# Supplementary Note: Sequential Mutations in an 88-Residue Minibinder Against a Haloacid Dehalogenase-like Hydrolase Domain Protein

The target is a haloacid dehalogenase-like hydrolase domain protein from unclassified Bacteriovorax.

Target sequence: MKKYFLSLALLGAIQVKAKTKDLWVYFDLGNTVINVKDKNNFDYFSGSKTYISRLKSLGYKIGVISNIPESFGQTHLEKLETLKNYISSKWSGSESFDWEVFDKIYLPLSNSELKPAPVLYKRAIVENQLKKAVFISETEKEVIAAQELGFAGHVFDDQSHQLYIPIEELEEYIELNSQIGDISIL

Starting binder sequence: MDIELTPEQEARFEELIRLLDDRLERILAEIDRRFEERLAAARASGSEEAIEAVKGRYERMTQRNRDQNGWKDDYKRKALMERFAAAQ

The two are predicted to dock like this:
Amino acid sequence: MKKYFLSLALLGAIQVKAKTKDLWVYFDLGNTVINVKDKNNFDYFSGSKTYISRLKSLGYKIGVISNIPESFGQTHLEKLETLKNYISSKWSGSESFDWEVFDKIYLPLSNSELKPAPVLYKRAIVENQLKKAVFISETEKEVIAAQELGFAGHVFDDQSHQLYIPIEELEEYIELNSQIGDISIL
Amino acid sequence: MDIELTPEQEARFEELIRLLDDRLERILAEIDRRFEERLAAARASGSEEAIEAVKGRYERMTQRNRDQNGWKDDYKRKALMERFAAAQ
């Protein structure tokens, strides 16, 4: 990606298909990706599915860091299945929800792990091998917690239907703002 | 919400704010440096469309960083203080 200022004829055909960005975009789910304001009629926020699909095609790794009730299950797999069933039971959007786009899904194992507690963010950092990342959520306290641990942050305005960070600006934003892997963190 | 910081904890919190503000200022300075570089390239191209795109991009980047990393803002500062106090 550093070479996008160079002639595509020089490098484009050789490098474009193989490039991964080595960057992570983590999303909250409720009222960030999925509009859950109507408790019986879940749908994507306008443009969210397309945005995430475009990130994936550009070589980003996509993750979820989502709070769920402790009662959703004992294990990660049980909690994830309960979450998927819950969303499916309320889903009324014209586009189906795409779970397969997410490279990682982080769910609290207990109420002590709920965001903004640091555990889920730290787990994501370690498992992604200290790669730079942004965390996106409508909940400012949760974004602040991620930023304290070195994530770039973006507070999503779920009232205005605004897009996330424009894709053409996203890589530079993460490069400037993410401190993950830096020795001066915290 | 969190109103029970000791004077020592308050001093540590203010140092955190100062360090975060210093970081924001460094990021904004780097944005300005990149803006000047890319604006010069756009002007050399002769394209008004390229010039306007560069101006718009870096204006948005500046504003986004002030919005997302402005830890001295009253509400953002308060949210950070609440988390700081809870971790004590």
């Amino acid at each position: 990606m550093k070479k996008y200022f160079l002639s595509l004829a020089l490098l484009g055909a050789i490098q474009v298909k193989a490039k991964t960005k080595d960057l992570w975009v983590y999303f909250d789910l409720g009222n960030t990706v999925i509009n859950v304001k109507d408790k019986n009629n879940f749908d994507y926020f306008s443009g969210s599915k397309t945005y995430i699909s475009r990130l994936k095609s550009l070589g980003y790794k996509i993750g979820v860091i989502s709070n769920i009730p402790e009662s959703f299950g004992q294990t990660h797999l049980e909690k994830l299945e309960t979450l998927k069933n819950y969303i499916s039971s309320k889903w009324s959007g014209s586009e189906s929800f795409d779970w397969e786009v997410f490279d990682k899904i982080y769910l609290p194992l207990s109420n002590s792990e709920l965001k903004p507690a640091p555990v889920l963010y730290k787990r994501a950092i370690v498992e992604n091998q200290l790669k730079k990342a942004v965390f996106i959520s409508e909940t400012e306290k949760e974004v602040i917690a991620a930023q304290e641990l070195g994530f770039a942050g973006h507070v999503f305005d779920d009232q205005s239907h605004q897009l996330y960070i424009p894709i053409e600006e996203l890589e530079e934003y993460i490069e400037l703002n993410s401190q993950i892997g830096d020795i001066s963190i915290l | 919400m969190d109103i029970e910081l000791t004077p020592e904890q308050e001093a540590r919190f203010e140092e955190l704010i100062r360090l975060l503000d210093d970081r924001l200022e460094r990021i904004l300075a780097e944005i300005d440096r990149r803006f000047e570089e890319r604006l010069a390239a756009a002007r050399a191209s002769g394209s008004e469309e390229a010039i306007e795109a560069v101006k718009g991009r870096y204006e948005r980047m500046t504003q986004r960083n002030r919005d997302q990393n402005g830890w001295k803002d009253d509400y953002k500062r308060k949210a950070l203080m609440e988390r700081f106090a809870a971790a004590q």

All structures and binding outcomes described here come from a structure prediction model; none has been measured.

## Round 1: Arg34 to Glu, Arg57 to Leu, Lys76 to Pro

The starting design is the first baseline. Three binder mutations are made together. Arg34, on helix 1, packs on target Glu172 and Leu176 and forms a salt bridge with Glu172. Arg57, on helix 2, reaches the backbone of target Glu168 with a side-chain hydrogen bond, packs on Glu169 and pairs with Glu172. Lys76, further along helix 2, forms a salt bridge with target Glu140.

The modelled interface deteriorates severely, and the baseline is kept. The model no longer places the binder reliably, so no new contacts can be described. A likely contributor is the loss of positive charge opposite acidic target residues, though the three mutations cannot be separated.

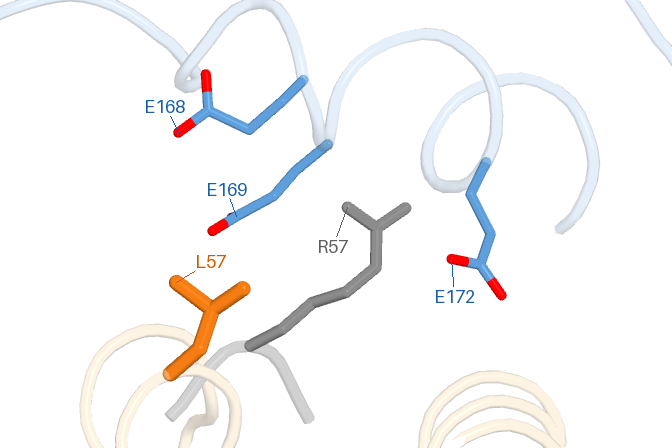
Close-up of Arg57 to Leu, with the variant laid onto the earlier design's pose: old side chain gray, new one orange, and target residues Glu168, Glu169 and Glu172 blue. Here and below, any dashes link polar atoms that lie close in one sampled model; a bond that most other predictions lack is treated as absent in the text.

## Round 2: Asn69 to Gln

Asn69 sits on helix 2 of the binder, where it hydrogen-bonds to target Gln147 and Asn177. The mutation lengthens the side chain while keeping its amide group.

Predicted binding is essentially unchanged, and the baseline stays as it was. Gln69 keeps the hydrogen bond to Asn177 but loses the one to Gln147. Nearby, binder Lys76 now packs on target Glu140 and Ile144, while binder Trp71 no longer packs on Gln147. The conserved amide chemistry probably helps make this swap tolerable.

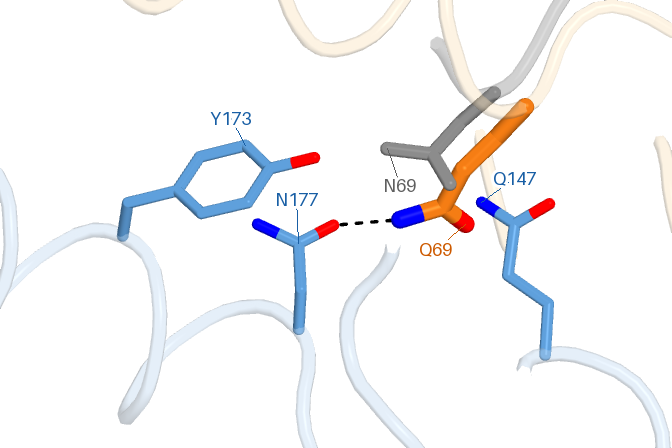
Close-up of Asn69 to Gln, with target residues Gln147, Tyr173 and Asn177.

## Round 3: Leu16 to Ala, Asp22 to Glu, Trp71 to Arg

Leu16 and Asp22 lie on helix 1 of the binder, and neither has a steady target contact. Trp71, on helix 2, packs on target Ile144 and Gln147.

Predicted affinity rises, and this design becomes the new baseline, carrying Ala16, Glu22 and Arg71 forward. Ala16 makes only slight contact with target Ile185, Glu22 still has no steady contact, and Arg71 touches Ile144 and Gln147 more lightly than the tryptophan did. The contacts do not explain the gain, and it cannot be assigned to any one of the three mutations.

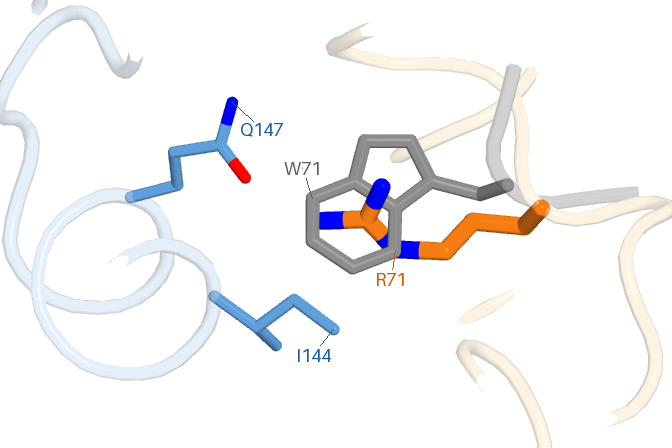
Close-up of Trp71 to Arg, with target residues Ile144 and Gln147.

## Round 4: Ile27 to Arg, Lys76 to His, Phe84 to Ser

In the new baseline, Ile27 on helix 1 packs on target Asn177. On helix 2, Lys76 packs on target Glu140 and Ile144 and forms a salt bridge with Glu140, while Phe84 packs on target Leu186.

Computed binding goes down sharply, so the mutations are not retained. The pose shifts. Arg27 still packs on Asn177 and adds a hydrogen bond to it, His76 hydrogen-bonds to target Glu148, and Ser84 has no steady contact. Binder Arg34 gains a salt bridge with target Glu175, but Arg23 loses its hydrogen bond to the backbone of Asn177, and Gln68 no longer packs on His154. One plausible factor is that serine is too small and polar to replace phenylalanine's hydrophobic contact with Leu186.

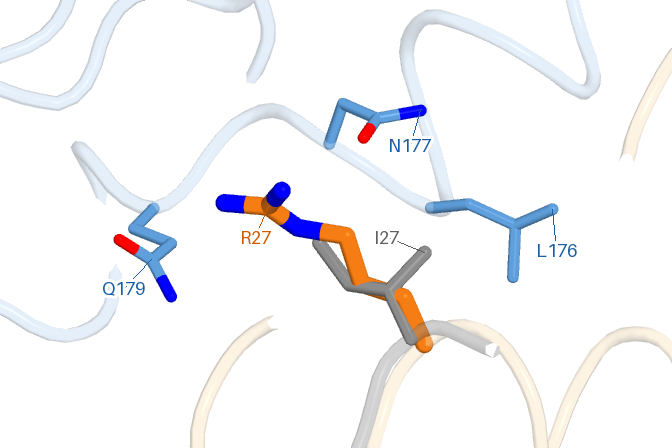
Close-up of Ile27 to Arg, with target residues Leu176, Asn177 and Gln179.

## Round 5: Ile31 to Leu, Gln68 to Leu, Arg71 to His

Ile31, on helix 1, packs on target Leu176. Gln68, on helix 2, hydrogen-bonds to target Gln147 through its own backbone; its side chain packs on His154 and Val155 and hydrogen-bonds to the backbone of Val155. Arg71 makes light contact with Ile144 and Gln147.

The modelled interface deteriorates, and the baseline remains in place. Leu31 preserves the packing on Leu176. Leu68 packs on target Val143, Gln147 and Gly153 instead, and His71 has no steady contact. Binder Met61 gains packing on Glu169. A reasonable inference is that leucine at 68 gives up polar contacts that its added packing does not repay, although the other two mutations may also contribute.

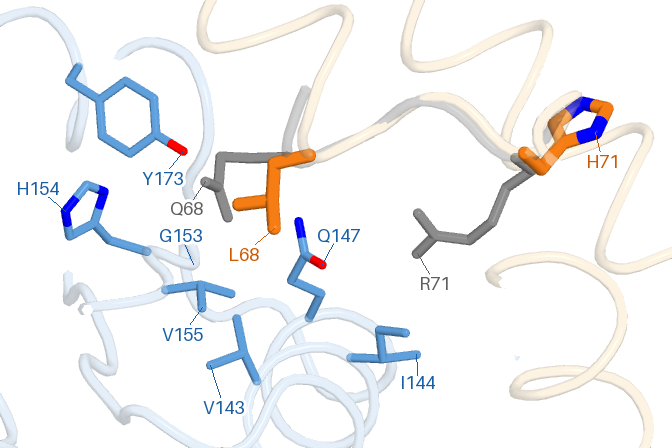
Close-up of Gln68 to Leu and Arg71 to His, with target residues Val143, Ile144, Gln147, Gly153, His154, Val155 and Tyr173.

## Round 6: Asp73 to Glu

Asp73 is on helix 2 of the binder and has no steady contact with the target. The mutation keeps the negative charge and lengthens the side chain slightly.

Predicted binding is improved, and Glu73 joins the baseline alongside Ala16, Glu22 and Arg71. Glu73 does not touch the target steadily either. The pose does shift, with Gln68 now packing on target Gln147 rather than His154. Because this mutation is tested alone, the predicted gain belongs to it, but the contacts do not reveal how it arises.

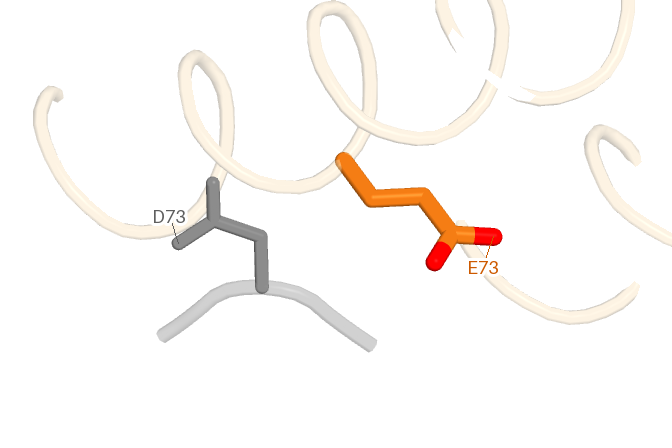
Close-up of Asp73 to Glu, with the old binder laid onto the new pose and no target residue close enough to be drawn.

## Round 7: Met61 to Leu, Arg64 to Tyr, Lys72 to Gln

All three residues are on helix 2. Met61 packs on target Glu172, Tyr173 and Leu176. Arg64 packs on Ile165 and Tyr173 and forms a salt bridge with Glu169. Lys72 makes slight contact with Ile144 and Gln147.

Predicted affinity falls steeply, and the baseline is unchanged. Leu61 reproduces the packing of Met61, and Gln72 gains both packing on and a hydrogen bond to Gln147. Tyr64, however, packs only on Tyr173. Binder Arg60 begins to pack on Glu169 as Arg57 stops doing so. The loss may stem partly from position 64, since tyrosine has no positive charge to pair with Glu169.

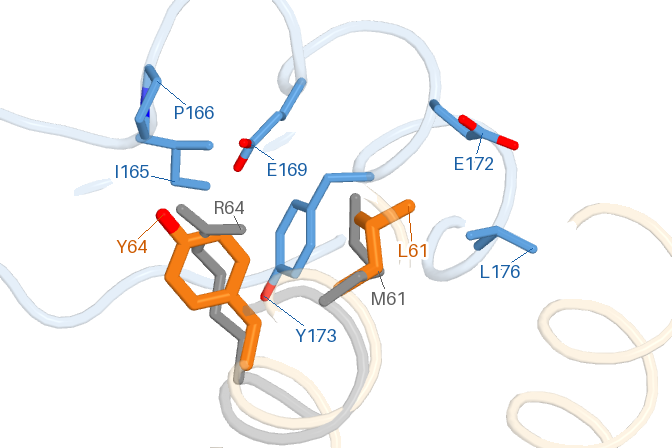
Close-up of Met61 to Leu and Arg64 to Tyr, with target residues Ile165, Pro166, Glu169, Glu172, Tyr173 and Leu176.

## Round 8: Ile31 to Leu, Arg64 to Gln, Arg71 to Leu

Ile31 packs on target Leu176, and Arg64 holds the same contacts with Ile165, Tyr173 and Glu169 as before. In the current baseline, Arg71 packs on target Glu140 and Val155.

The modelled interface is much worse, and none of the mutations is carried forward. Leu31 again keeps its packing on Leu176. Gln64 only grazes Ile165 and Tyr173 and has no salt bridge, while Leu71 makes slight contact with Glu140, Ile144 and Val155. Met61 stops packing on Leu176, as does Gln68 on Gln147. Glutamine's lack of charge at position 64 is a plausible part of the cause, but not an isolated one.

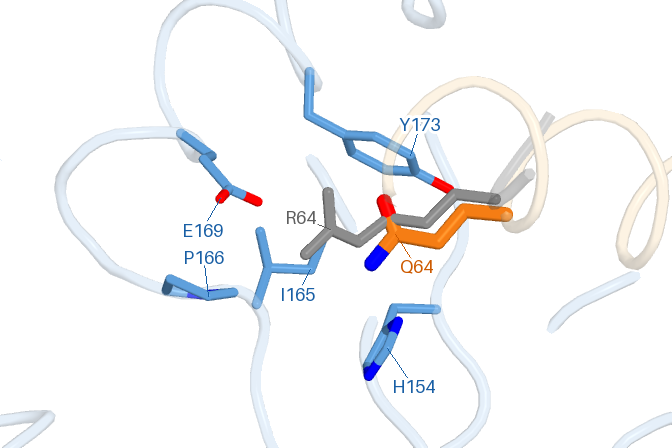
Close-up of Arg64 to Gln, with target residues His154, Ile165, Pro166, Glu169 and Tyr173.

## Round 9: Arg38 to Glu, Arg64 to Glu, Asn65 to Gln

Arg38, on helix 1, lightly touches target Glu172. On helix 2, Arg64 packs on Ile165 and Tyr173 and pairs with Glu169, while Asn65 hydrogen-bonds to Asn177.

Computed binding drops drastically, leaving the baseline in place. The binder's position is too uncertain for replacement contacts to be read. Two charge reversals near acidic target residues would be expected to cause repulsion, which may account for some of the loss.

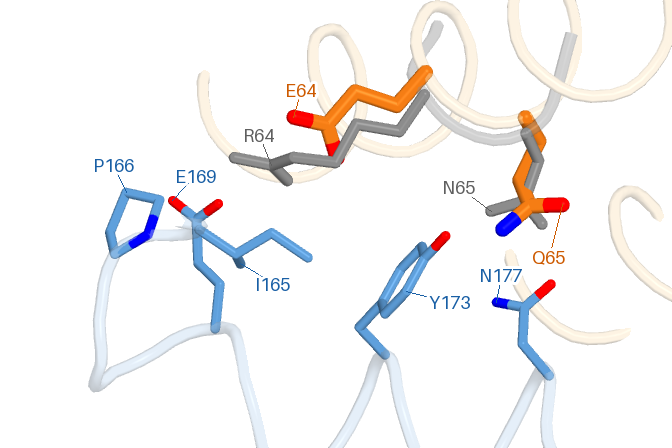
Close-up of Arg64 to Glu and Asn65 to Gln, with the variant laid onto the earlier design's pose and target residues Ile165, Pro166, Glu169, Tyr173 and Asn177.

## Round 10: Arg64 to Asp

Here Arg64 is changed alone. Its baseline contacts are packing on target Ile165 and Tyr173 and a salt bridge with Glu169.

Predicted binding is reduced, and arginine stays in the baseline. Asp64 makes only slight contact with Tyr173. Elsewhere on the binder, Arg57 loses its hydrogen bond to the backbone of Glu168, Met61 its packing on Tyr173, and Asn65 its hydrogen bond to Asn177. The likely reason is that a short, negatively charged side chain is poorly suited to a site beside Glu169.

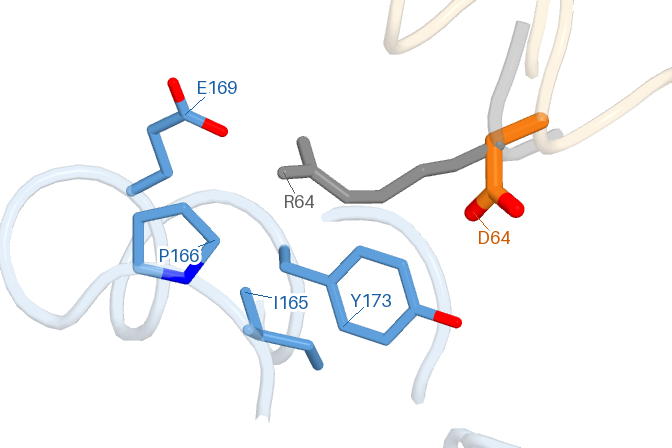
Close-up of Arg64 to Asp, with target residues Ile165, Pro166, Glu169 and Tyr173.

## Round 11: Arg57 to Tyr, Tyr58 to Phe, Lys76 to Gly

Arg57 hydrogen-bonds to the backbone of target Glu168, packs on Glu169 and forms a salt bridge with Glu172. Its neighbor Tyr58 packs on Glu172 and hydrogen-bonds to it. Lys76 now makes only light contact with Glu148.

The modelled interface worsens, so the baseline holds. Tyr57 packs on Glu169 and Glu172 and hydrogen-bonds to Glu172, but Phe58 touches Glu172 only lightly and Gly76 has no steady contact. Gln68 returns to its earlier contacts with Gln147, His154 and Val155, losing its packing on Gln147, and Arg23 loses a hydrogen bond to Gln179. The combined loss of a charged group and a hydroxyl near Glu172 may be responsible.

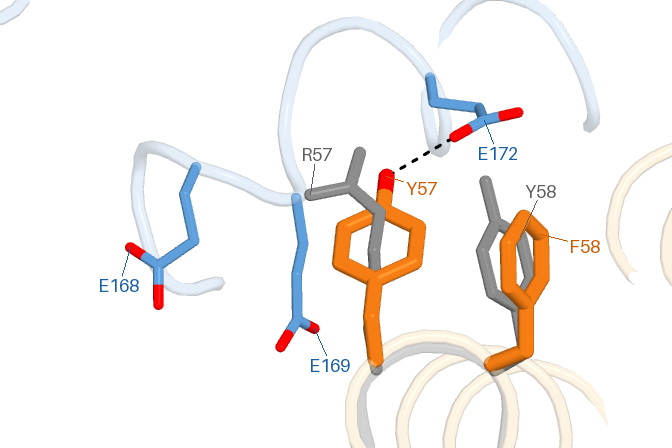
Close-up of Arg57 to Tyr and Tyr58 to Phe, with target residues Glu168, Glu169 and Glu172.

## Round 12: Glu30 to Arg, Arg38 to Asn, Arg60 to Gln

On helix 1, Glu30 packs on target Leu176 and Arg38 lightly touches Glu172. On helix 2, Arg60 forms a salt bridge with Glu169.

Predicted affinity falls by a large margin, and all three original residues remain. Arg30 keeps the packing on Leu176 and adds a hydrogen bond to its backbone. Asn38 still touches Glu172 lightly, but Gln60 has only slight contact with Glu169. Arg57 loses its hydrogen bond to the Glu168 backbone, Arg64 its packing on Ile165, and Gln68 its packing on Gln147. Removing the charge that pairs with Glu169 is one probable contributor.

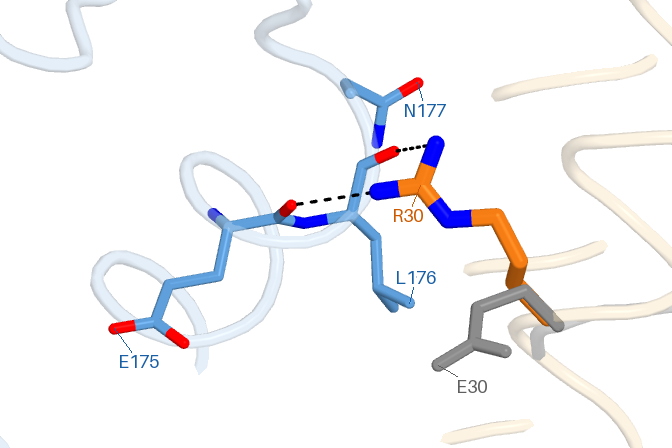
Close-up of Glu30 to Arg, with the old binder laid onto the new pose and target residues Glu175, Leu176 and Asn177.

## Round 13: Gln88 to Arg

Gln88 is the last residue of the binder, in a loop, without a steady target contact.

Predicted binding is about the same, and glutamine is retained. Arg88 makes no steady contact either, which fits the lack of a clear effect.

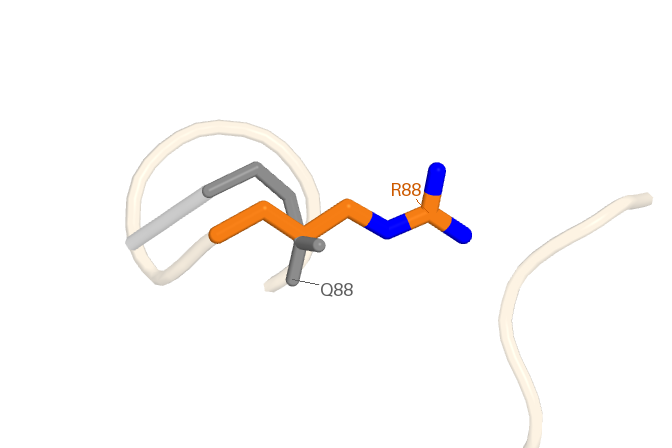
Close-up of Gln88 to Arg, with no target residue close enough to be drawn.

## Round 14: Arg23 to Ser, Arg57 to Glu, Arg60 to Gln

Arg23, on helix 1, hydrogen-bonds to the backbone of target Asn177 and to Gln179, on which it also packs. Arg57 holds its contacts with Glu168, Glu169 and Glu172, and Arg60 its salt bridge with Glu169.

Computed binding goes down heavily, and the baseline does not change. The pose shifts; Ser23 and Glu57 have no steady contacts, and Gln60 touches Glu169 only slightly. Tyr58 loses both its packing on and hydrogen bond to Glu172. Gln68 gains a hydrogen bond to the Val155 backbone but loses its packing on Gln147. Less positive charge facing the acidic target residues plausibly weakens the modelled interface.

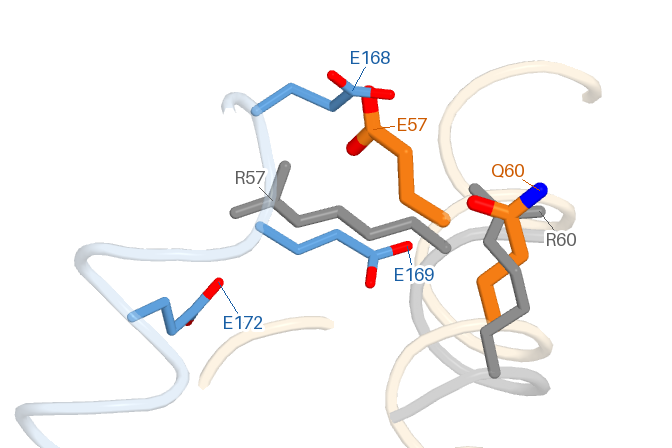
Close-up of Arg57 to Glu and Arg60 to Gln, with target residues Glu168, Glu169 and Glu172.

## Round 15: Glu48 to Pro

Glu48 lies near the beginning of helix 2 in the binder, with no steady target contact.

Predicted binding does not change appreciably, and Glu48 is kept. Pro48 also lacks a steady contact, consistent with a position that has little direct role at the interface.

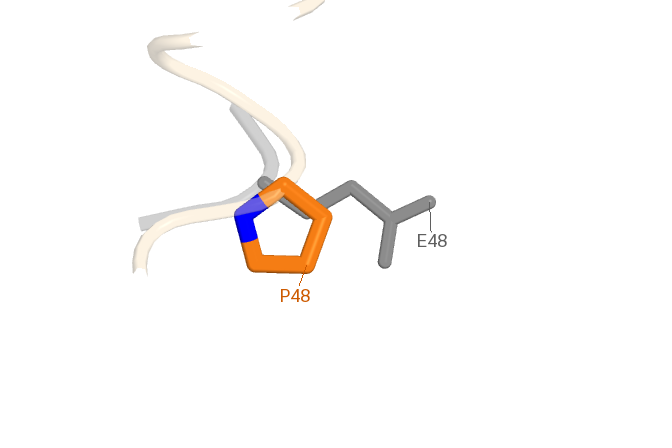
Close-up of Glu48 to Pro, with the old binder laid onto the new pose and no target residue close enough to be drawn.

## Round 16: Met61 to Leu, Arg64 to Leu, Gln68 to Tyr

Met61 packs on target Glu172, Tyr173 and Leu176, and Arg64 keeps its packing and its salt bridge with Glu169. Gln68 packs on Gln147 and hydrogen-bonds to Tyr173 and to the backbone of Gly153.

The modelled interface deteriorates markedly, and the baseline survives. Leu61 packs on Glu169, Glu172 and Tyr173, but not Leu176. Leu64 retains only packing on Tyr173. Tyr68 packs on Gln147 and Gly153 and hydrogen-bonds to Gln147 and the Gly153 backbone, without the bond to Tyr173. Arg60 gains packing on Glu169, while Arg34 loses its packing on Glu172. Leucine's inability to pair with Glu169 again offers a partial explanation.

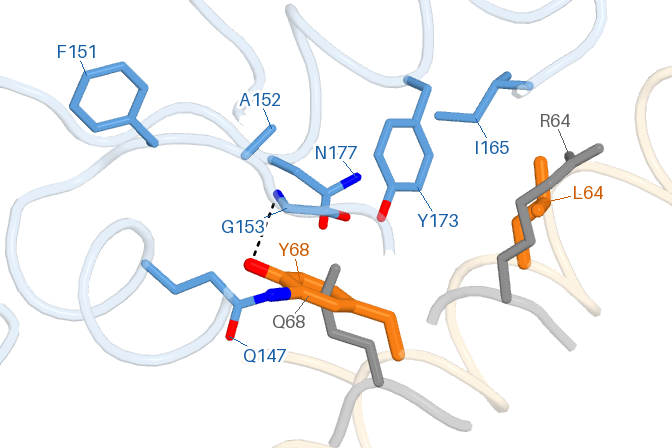
Close-up of Gln68 to Tyr and Arg64 to Leu, with target residues Gln147, Phe151, Ala152, Gly153, Ile165, Tyr173 and Asn177.

## Final design

The best design overall is the one from Round 6, which differs from the start by Leu16 to Ala, Asp22 to Glu, Trp71 to Arg and Asp73 to Glu. Its predicted binding is far better than that of the starting design.

Final binder sequence: MDIELTPEQEARFEEAIRLLDERLERILAEIDRRFEERLAAARASGSEEAIEAVKGRYERMTQRNRDQNGRKEDYKRKALMERFAAAQ

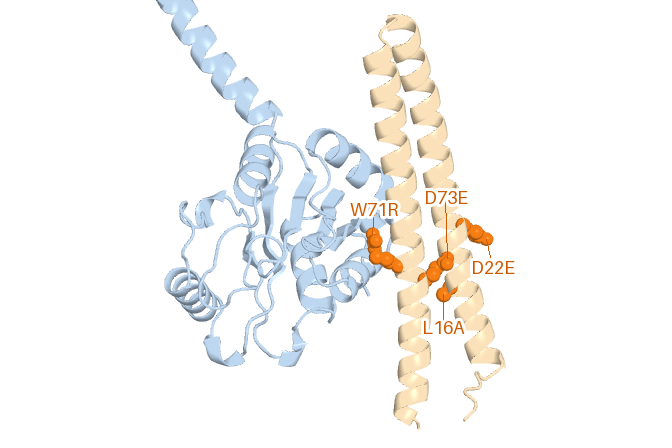
The whole final complex, with the target pale blue, the binder pale orange, and the side chains that differ from the start shown as orange spheres.

## What this target wants from a binder

The predictions favor a positively charged binder surface against the target's acidic patch at Glu168, Glu169 and Glu172. Arg64 has the strongest support: Tyr, Gln, Glu, Asp and Leu all accompany lower predicted binding, and Asp does so alone. Arginine there combines a salt bridge to Glu169 with packing on Ile165 and Tyr173. Arg57, Arg60 and Arg34 also appear worth keeping, though their replacements were tested only in combinations. Acidic side chains facing this patch are best avoided.

Around Leu176, the modelled interface uses packing from Ile31, Met61, Arg34 and Glu30. Leucine at 31 keeps that contact, so the poor results of its combinations may lie elsewhere. Leucine at 61 appears only alongside changes to Arg64, which leaves its own effect unresolved.

Polar side chains suit the neighboring surface. Arg23 serves Asn177 and Gln179, Tyr58 serves Glu172, and Asn65 serves Asn177. Gln68 bonds with Gly153 and Tyr173; both leucine and tyrosine there occur in weaker combinations. At position 69, asparagine and glutamine are predicted to perform alike.

Arginine at 71 belongs to an improved combination, while histidine and leucine there belong to weaker ones; none of these isolates the position. Finally, contact counts alone are a poor guide. Asp73 to Glu improves predicted binding without touching the target, whereas several variants that gain contacts are predicted to bind less well.